The target was a putative polyferredoxin from the TACK group of archaea, possibly a single domain of the full protein.

Its sequence was: MSDVEGTPGLESGVVTLAVLREAGRLPPPDVLEKAVALPIIDCLEDIPCTPCRDVCPTGAITMKTMINRPELNWDACTGCTLCAQACPGLAISLVNYNFGRKSLKRPGYEDYSLVMIPYELLPIPKKGDRVNVLDRAGKLLGEAEVFSVTRSAKFGTVLVNVLVPQSIAFEVKHVEVKAQ

The site was a patch of strands and loops with both hydrophobic and charged side chains. Against it lay a 66-residue minibinder.

The starting sequence was: QERYWRRLFRVRRRLRLVYRLGMPLEEFRRKFPDVELEIRPDPDDPNVVRILVRFEGRSQELHIHR

Predicted starting complex, target first:
Amino acid sequence: MSDVEGTPGLESGVVTLAVLREAGRLPPPDVLEKAVALPIIDCLEDIPCTPCRDVCPTGAITMKTMINRPELNWDACTGCTLCAQACPGLAISLVNYNFGRKSLKRPGYEDYSLVMIPYELLPIPKKGDRVNVLDRAGKLLGEAEVFSVTRSAKFGTVLVNVLVPQSIAFEVKHVEVKAQ
Amino acid sequence: QERYWRRLFRVRRRLRLVYRLGMPLEEFRRKFPDVELEIRPDPDDPNVVRILVRFEGRSQELHIHR
Repeated sequence: MSDVEGTPGLESGVVTLAVLREAGRLPPPDVLEKAVALPIIDCLEDIPCTPCRDVCPTGAITMKTMINRPELNWDACTGCTLCAQACPGLAISLVNYNFGRKSLKRPGYEDYSLVMIPYELLPIPKKGDRVNVLDRAGKLLGEAEVFSVTRSAKFGTVLVNVLVPQSIAFEVKHVEVKAQ
Repeated sequence: QERYWRRLFRVRRRLRLVYRLGMPLEEFRRKFPDVELEIRPDPDDPNVVRILVRFEGRSQELHIHR
């Protein structure tokens, strides 16, 4: 069986937002009012891979067996980001949808989200940098400010955390550092 | 532009699985024969692998914590 052709979206190299929505991977509207970063898990494969479940301190991520895809209990999630740090495939980003209104409180940014994106290209951007943000297909969505950079002491994973309008918060999946 | 980024994302994900989950590098080379890799240890951190990835006339450098 071809690795290119085995999973919807992976054949094109893209897991679409529509596919994620049908798979229950997007937070429902009432969950978006939580003031925490919520994981968006792009992994739709039933493979023997458990790090996201194993690291979750509240049991919010479950799997029926070791080869079933992860399932998320939104109510149990605390926004700790450990699942994104532990994922060997970098399949997990996080969205704090109402970050602008509830946490940032910067005038003019009330309708902004914080999106936390695993990033392992060089160079690593720094807080305050302007970067391009791309969707899952690599399409340019716009420029965004890097609000912070999370560096995992345990897993070594880097998360680049960007401020984006709420209207693209679930579309943003990648960061492109602009050439000098 | 979109096509380049889609392929880069697949290459990056597969390489991370090689170095974090122990998947065979030969399976990567068979699946992506057009992708050149220059693999070296990070000079300052023995747990980090640096990989220069080249395809379609472009290059990117990755850092992967093992």

The binder's first helix ran past the target's Lys139, Leu134, His174 and Pro88, while its third strand made backbone hydrogen bonds with the target's Glu120 and Leu122. All structures and binding effects here were predicted by computation, not observed in experiments.

The first candidate carried E2H, and predicted affinity held about level. Glu2, at the start of the binder's first helix, had rested against the target's Lys139. Histidine kept that contact and also reached Gly138, so a negative charge seemed dispensable here. The starting design remained the running best.

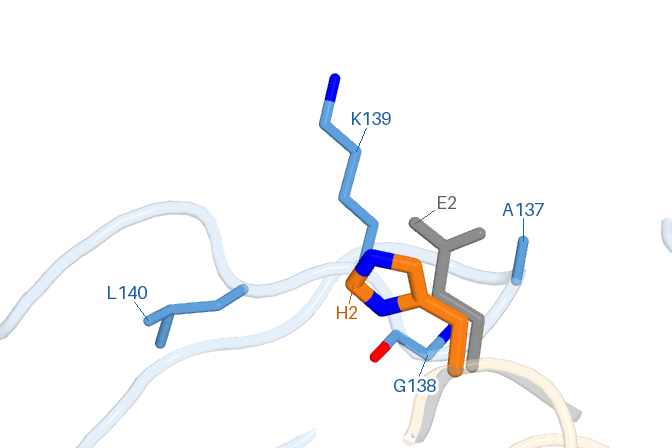
E2H is shown near the target's Gly138 and Lys139, with the old side chain gray, the new one orange and target residues blue. Dashes in these pictures mark polar contacts in a single prediction; the text follows the consensus of the predictions, so the two can differ.

With L21M, predicted affinity was essentially unchanged. Farther along the same helix, methionine lay against the target's Pro88 just as leucine had, and the binder's Trp5 picked up a contact with the target's Gly138. A more flexible hydrophobic chain apparently offered no advantage, and leucine stayed.

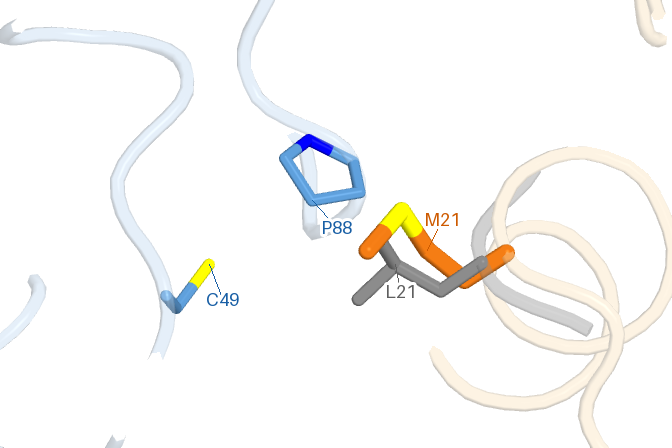
L21M is shown with the target's Cys49 and Pro88.

Next came E2Y/R14F, and predicted affinity fell. Both swaps put aromatic rings on the first helix, where Glu2 had touched the target's Lys139 and Arg14 had no consistent partner. This candidate could not be placed reliably on the target, so there were no new contacts to interpret, and neither swap could be blamed alone. Both were dropped.

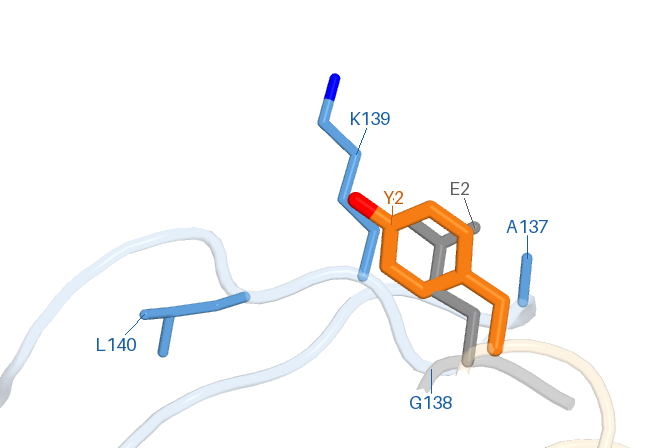
E2Y is shown with the target's Ala137, Gly138, Lys139 and Leu140.

The pair F9L/R14K left predicted affinity about where it was. Leucine took over the contact between the binder's Phe9 and the target's His174, and lysine, like arginine before it, found no lasting partner. The binder's His63 also reached the target's Val158. These conservative helix swaps were tolerated together, but were not kept.

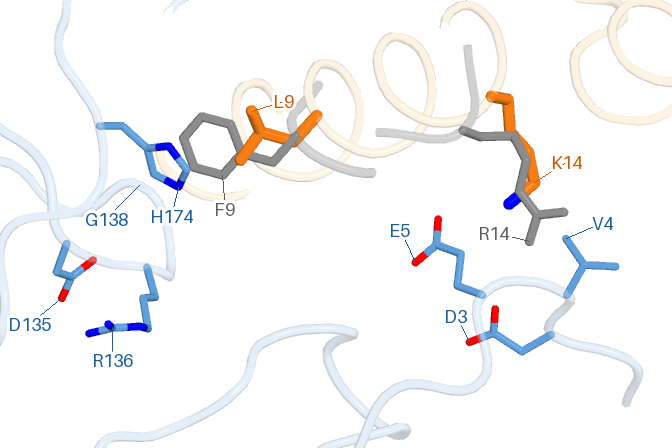
F9L/R14K is shown with target residues including Asp3, Glu5 and His174.

The swap H63F, in the third strand, raised predicted affinity. Histidine had touched the target's Glu120 and Leu122. Phenylalanine kept those contacts and the backbone hydrogen bond to Glu120, and added the target's Tyr119, Leu121, Ile124 and Val158. A nonpolar ring probably suited this largely hydrophobic pocket better than the polar imidazole did. This candidate became the running best.

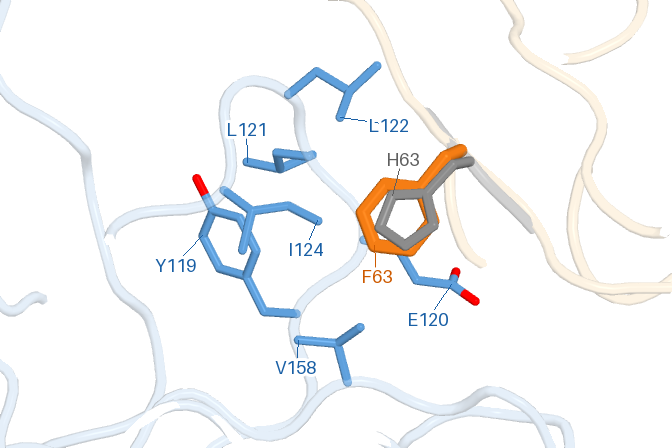
H63F is shown among the target's Tyr119, Glu120, Leu121, Leu122, Ile124 and Val158.

At the same position, F63V lowered predicted affinity. Valine preserved the backbone bond to the target's Glu120 but nestled only against Leu122. The binder's Arg50 lost the target's Leu122, and the binder's His65 lost Phe155 while gaining a hydrogen bond to the Gly156 backbone. Being hydrophobic was apparently insufficient without the reach to fill the pocket, and Phe63 stayed.

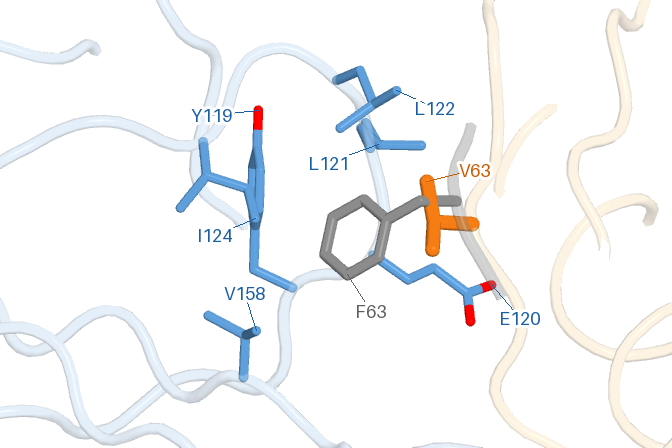
F63V is shown with target residues including Glu120, Leu122, Ile124 and Val158.

Predicted affinity hardly moved with Q1M. Glutamine at the binder's amino terminus had made no stable contact, and methionine only grazed the target's Glu176, probably too lightly to matter. The swap was set aside.

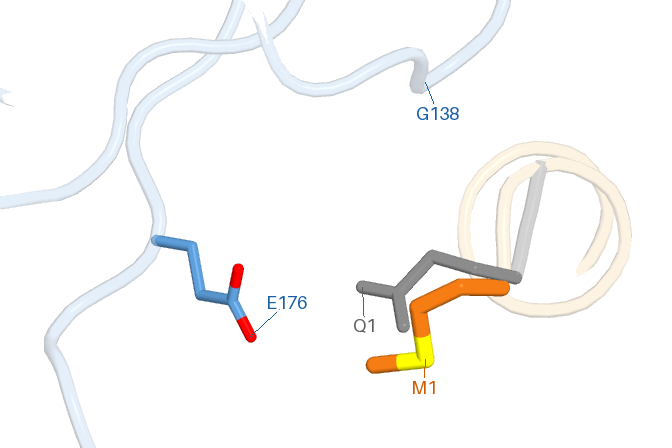
Q1M is shown near the target's Gly138 and Glu176.

The next candidate, R10K, made no appreciable difference to predicted affinity. Arg10 in the first helix had no regular partner at this stage, and lysine, with the same positive charge, just brushed the target's Ser12 and Gly13. Arginine was retained.

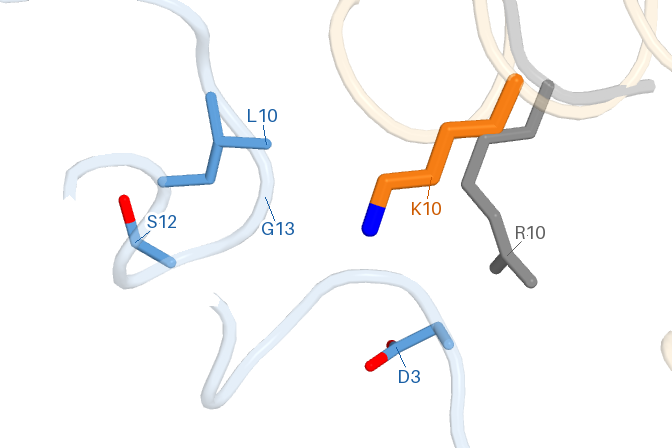
R10K is shown with the target's Asp3, Leu10, Ser12 and Gly13.

With L21Y, predicted affinity rose. Tyrosine met the target's Pro88, as leucine had, while the binder's His65 lost touch with the target's Phe155. Aromatic rings often stack well on proline, which might explain why tyrosine helped where methionine had not, although the contacts alone did not settle it. Tyr21 joined Phe63 in the running best.

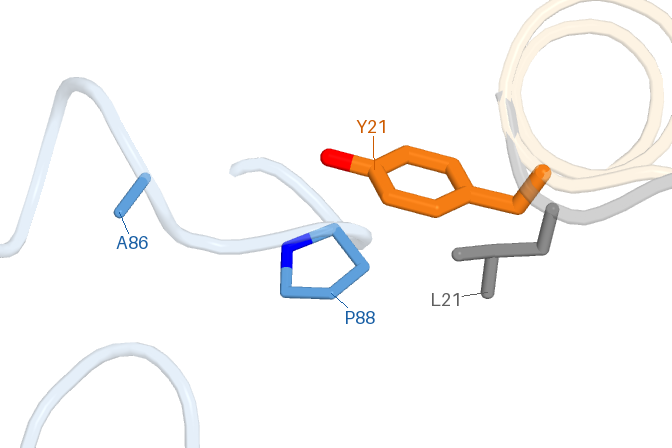
L21Y is shown beside the target's Ala86 and Pro88.

Then came W5H, and predicted affinity stayed much the same. Tryptophan, early in the first helix, had leaned on the target's Leu134, Gly138 and Glu176. Histidine kept Leu134 and formed a hydrogen bond to Glu176, while the binder's Leu62 gained contact with the target's Leu121. These gains may have offset the smaller ring's lost surface. The running best kept Trp5.

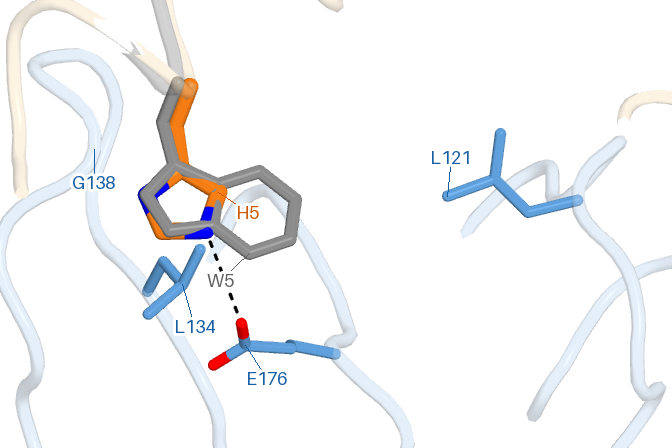
W5H is shown with the target's Leu121, Leu134, Gly138 and Glu176.

Predicted affinity decreased with D45W. Aspartate, in a binder loop, had not engaged the target consistently, and tryptophan made only glancing contact with the target's Arg151. That hardly explained the loss. Possibly the loop itself was better served by a small polar residue, and Asp45 stayed.

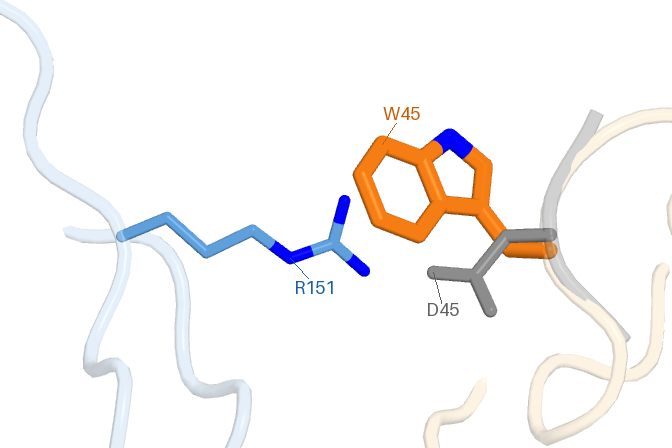
D45W is shown with the target's Arg151.

The swap R16E, in the first helix, made predicted affinity fall sharply. Arginine had donated hydrogen bonds to the backbone of the target's Cys87 and Pro88, lain against Pro88 and Leu90, and formed a salt bridge with Glu120. With glutamate, no trustworthy arrangement of the complex emerged. A carboxylate could not donate those bonds and would be expected to repel Glu120, a likely reason for so large a loss. Arg16 was retained.

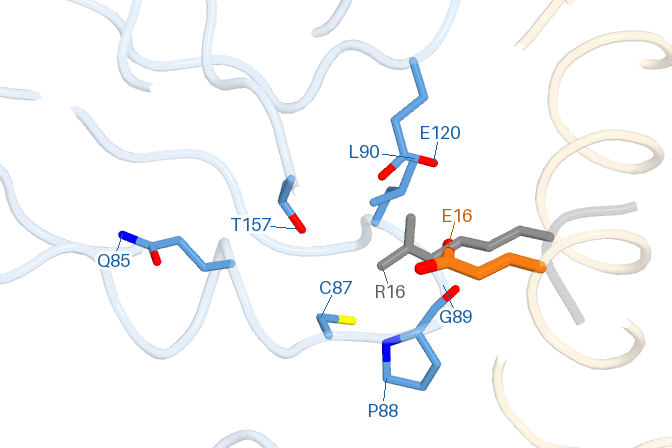
R16E is shown with target residues including Cys87, Pro88, Leu90 and Glu120.

One helical turn earlier, R12Y brought a large decrease in predicted affinity. Arginine had only skimmed the target's Gly89, Leu90, Pro118 and Glu120. Tyrosine settled against Leu90 and Leu121, but made no hydrogen bond to Glu120, and the binder's Phe63 lost its contact with the target's Tyr119. Perhaps this particular ring left its hydroxyl poorly placed or disturbed the neighbouring pocket. The candidate was discarded.

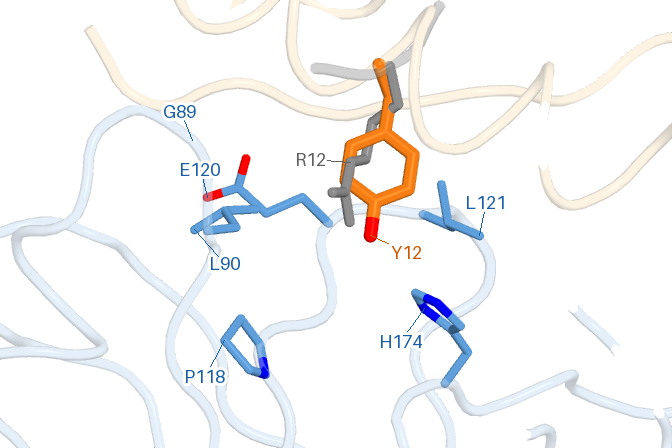
R12Y is shown with target residues including Leu90, Glu120 and Leu121.

Back at the start of the helix, E2L decreased predicted affinity. Leucine touched the target's Gly138 as well as Lys139, glutamate's partner. Histidine had made the same contacts without penalty, so they could not account for the difference. A polar side chain may have been more comfortable beside that lysine, and Glu2 remained.

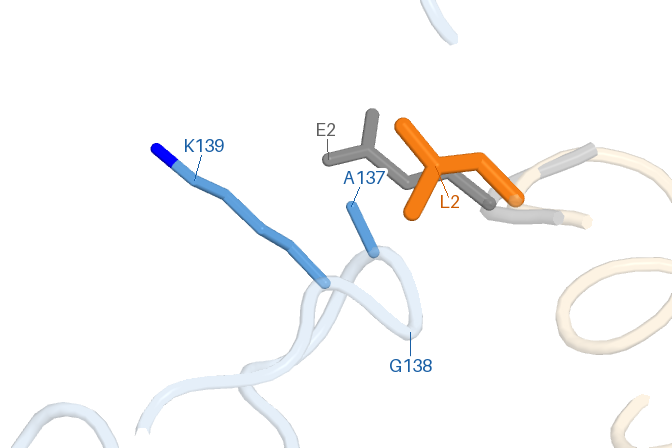
E2L is shown near the target's Ala137, Gly138 and Lys139.

With R12N, predicted affinity increased. In place of arginine's several faint contacts, asparagine made a hydrogen bond to the target's Glu120. A well-placed donor seemed to be worth more here than a loosely held positive charge, or than tyrosine's packing without that bond. Asn12 entered the running best alongside Tyr21 and Phe63.

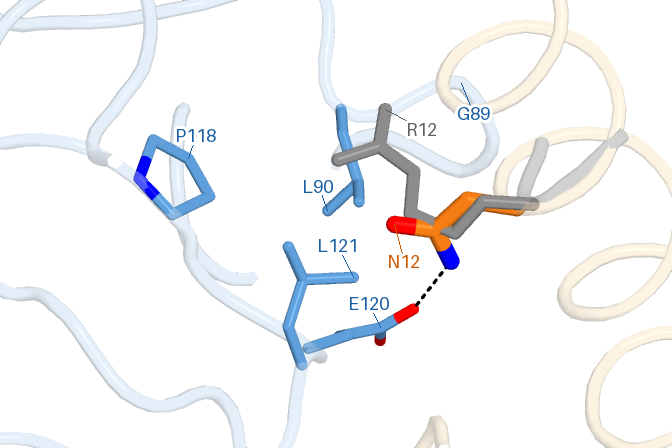
R12N is shown with the target's Gly89, Leu90, Pro118, Glu120 and Leu121.

The pair N12W/E56D raised predicted affinity. Like asparagine, tryptophan hydrogen-bonded to the target's Glu120, but it also pressed against Leu90, Tyr119, Glu120 and Leu121. Nearby, the binder's Phe9 gained the target's Leu90, and the binder's Arg16 added hydrogen bonds to Thr157 and the backbone of Gln85. In the binder's loop, neither Glu56 nor Asp56 held a contact with the target. An indole supplying both a donor and a broad surface was the more plausible cause, but the swaps were never tested apart. Both were kept.

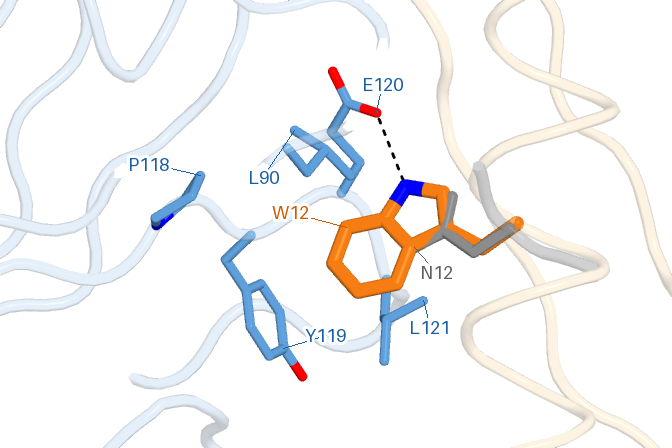
N12W is shown among the target's Leu90, Pro118, Tyr119, Glu120 and Leu121.

That candidate was the best overall. It differed from the start by R12W/L21Y/E56D/H63F, its interface was modelled with confidence, and its predicted affinity was far higher.

The final sequence was: QERYWRRLFRVWRRLRLVYRYGMPLEEFRRKFPDVELEIRPDPDDPNVVRILVRFDGRSQELFIHR

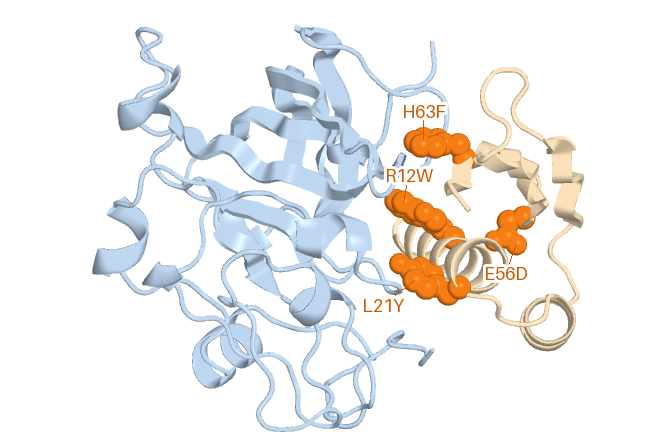
The whole final complex is shown with the target pale blue, the binder pale orange and the side chains that differ from the start as orange spheres.

So what did this target want from a binder? The predictions favored surrounding its Glu120 with hydrogen-bonding partners while covering the hydrophobic surface next to it. On the binder's strand, that meant backbone pairing through Glu61 and Phe63, with a large nonpolar ring at position 63 reaching the target's Tyr119, Ile124 and Val158. On the helix, it meant arginine at 16 to bridge Glu120 and the backbone around Pro88, and a side chain at 12 that hydrogen-bonded to Glu120, with tryptophan in the best design. Tyrosine was favored at 21, against the target's Pro88, and in the final model it also bonded to the Ala86 backbone. That model showed further salt bridges, from the binder's Arg10, Arg14 and Arg20 to the target's Glu5, Asp3 and Glu120 respectively, though their individual worth was not established.

Binder positions 1, 5, 9 and 10 tolerated the swaps tried. The predictions argued against glutamate at 16 and tyrosine at 12 above all, and also against a short side chain at 63, leucine at 2, tryptophan at 45, and aromatic rings at 2 and 14 together. Added bulk was favored only in particular places, apparently where its shape and polar groups matched the target.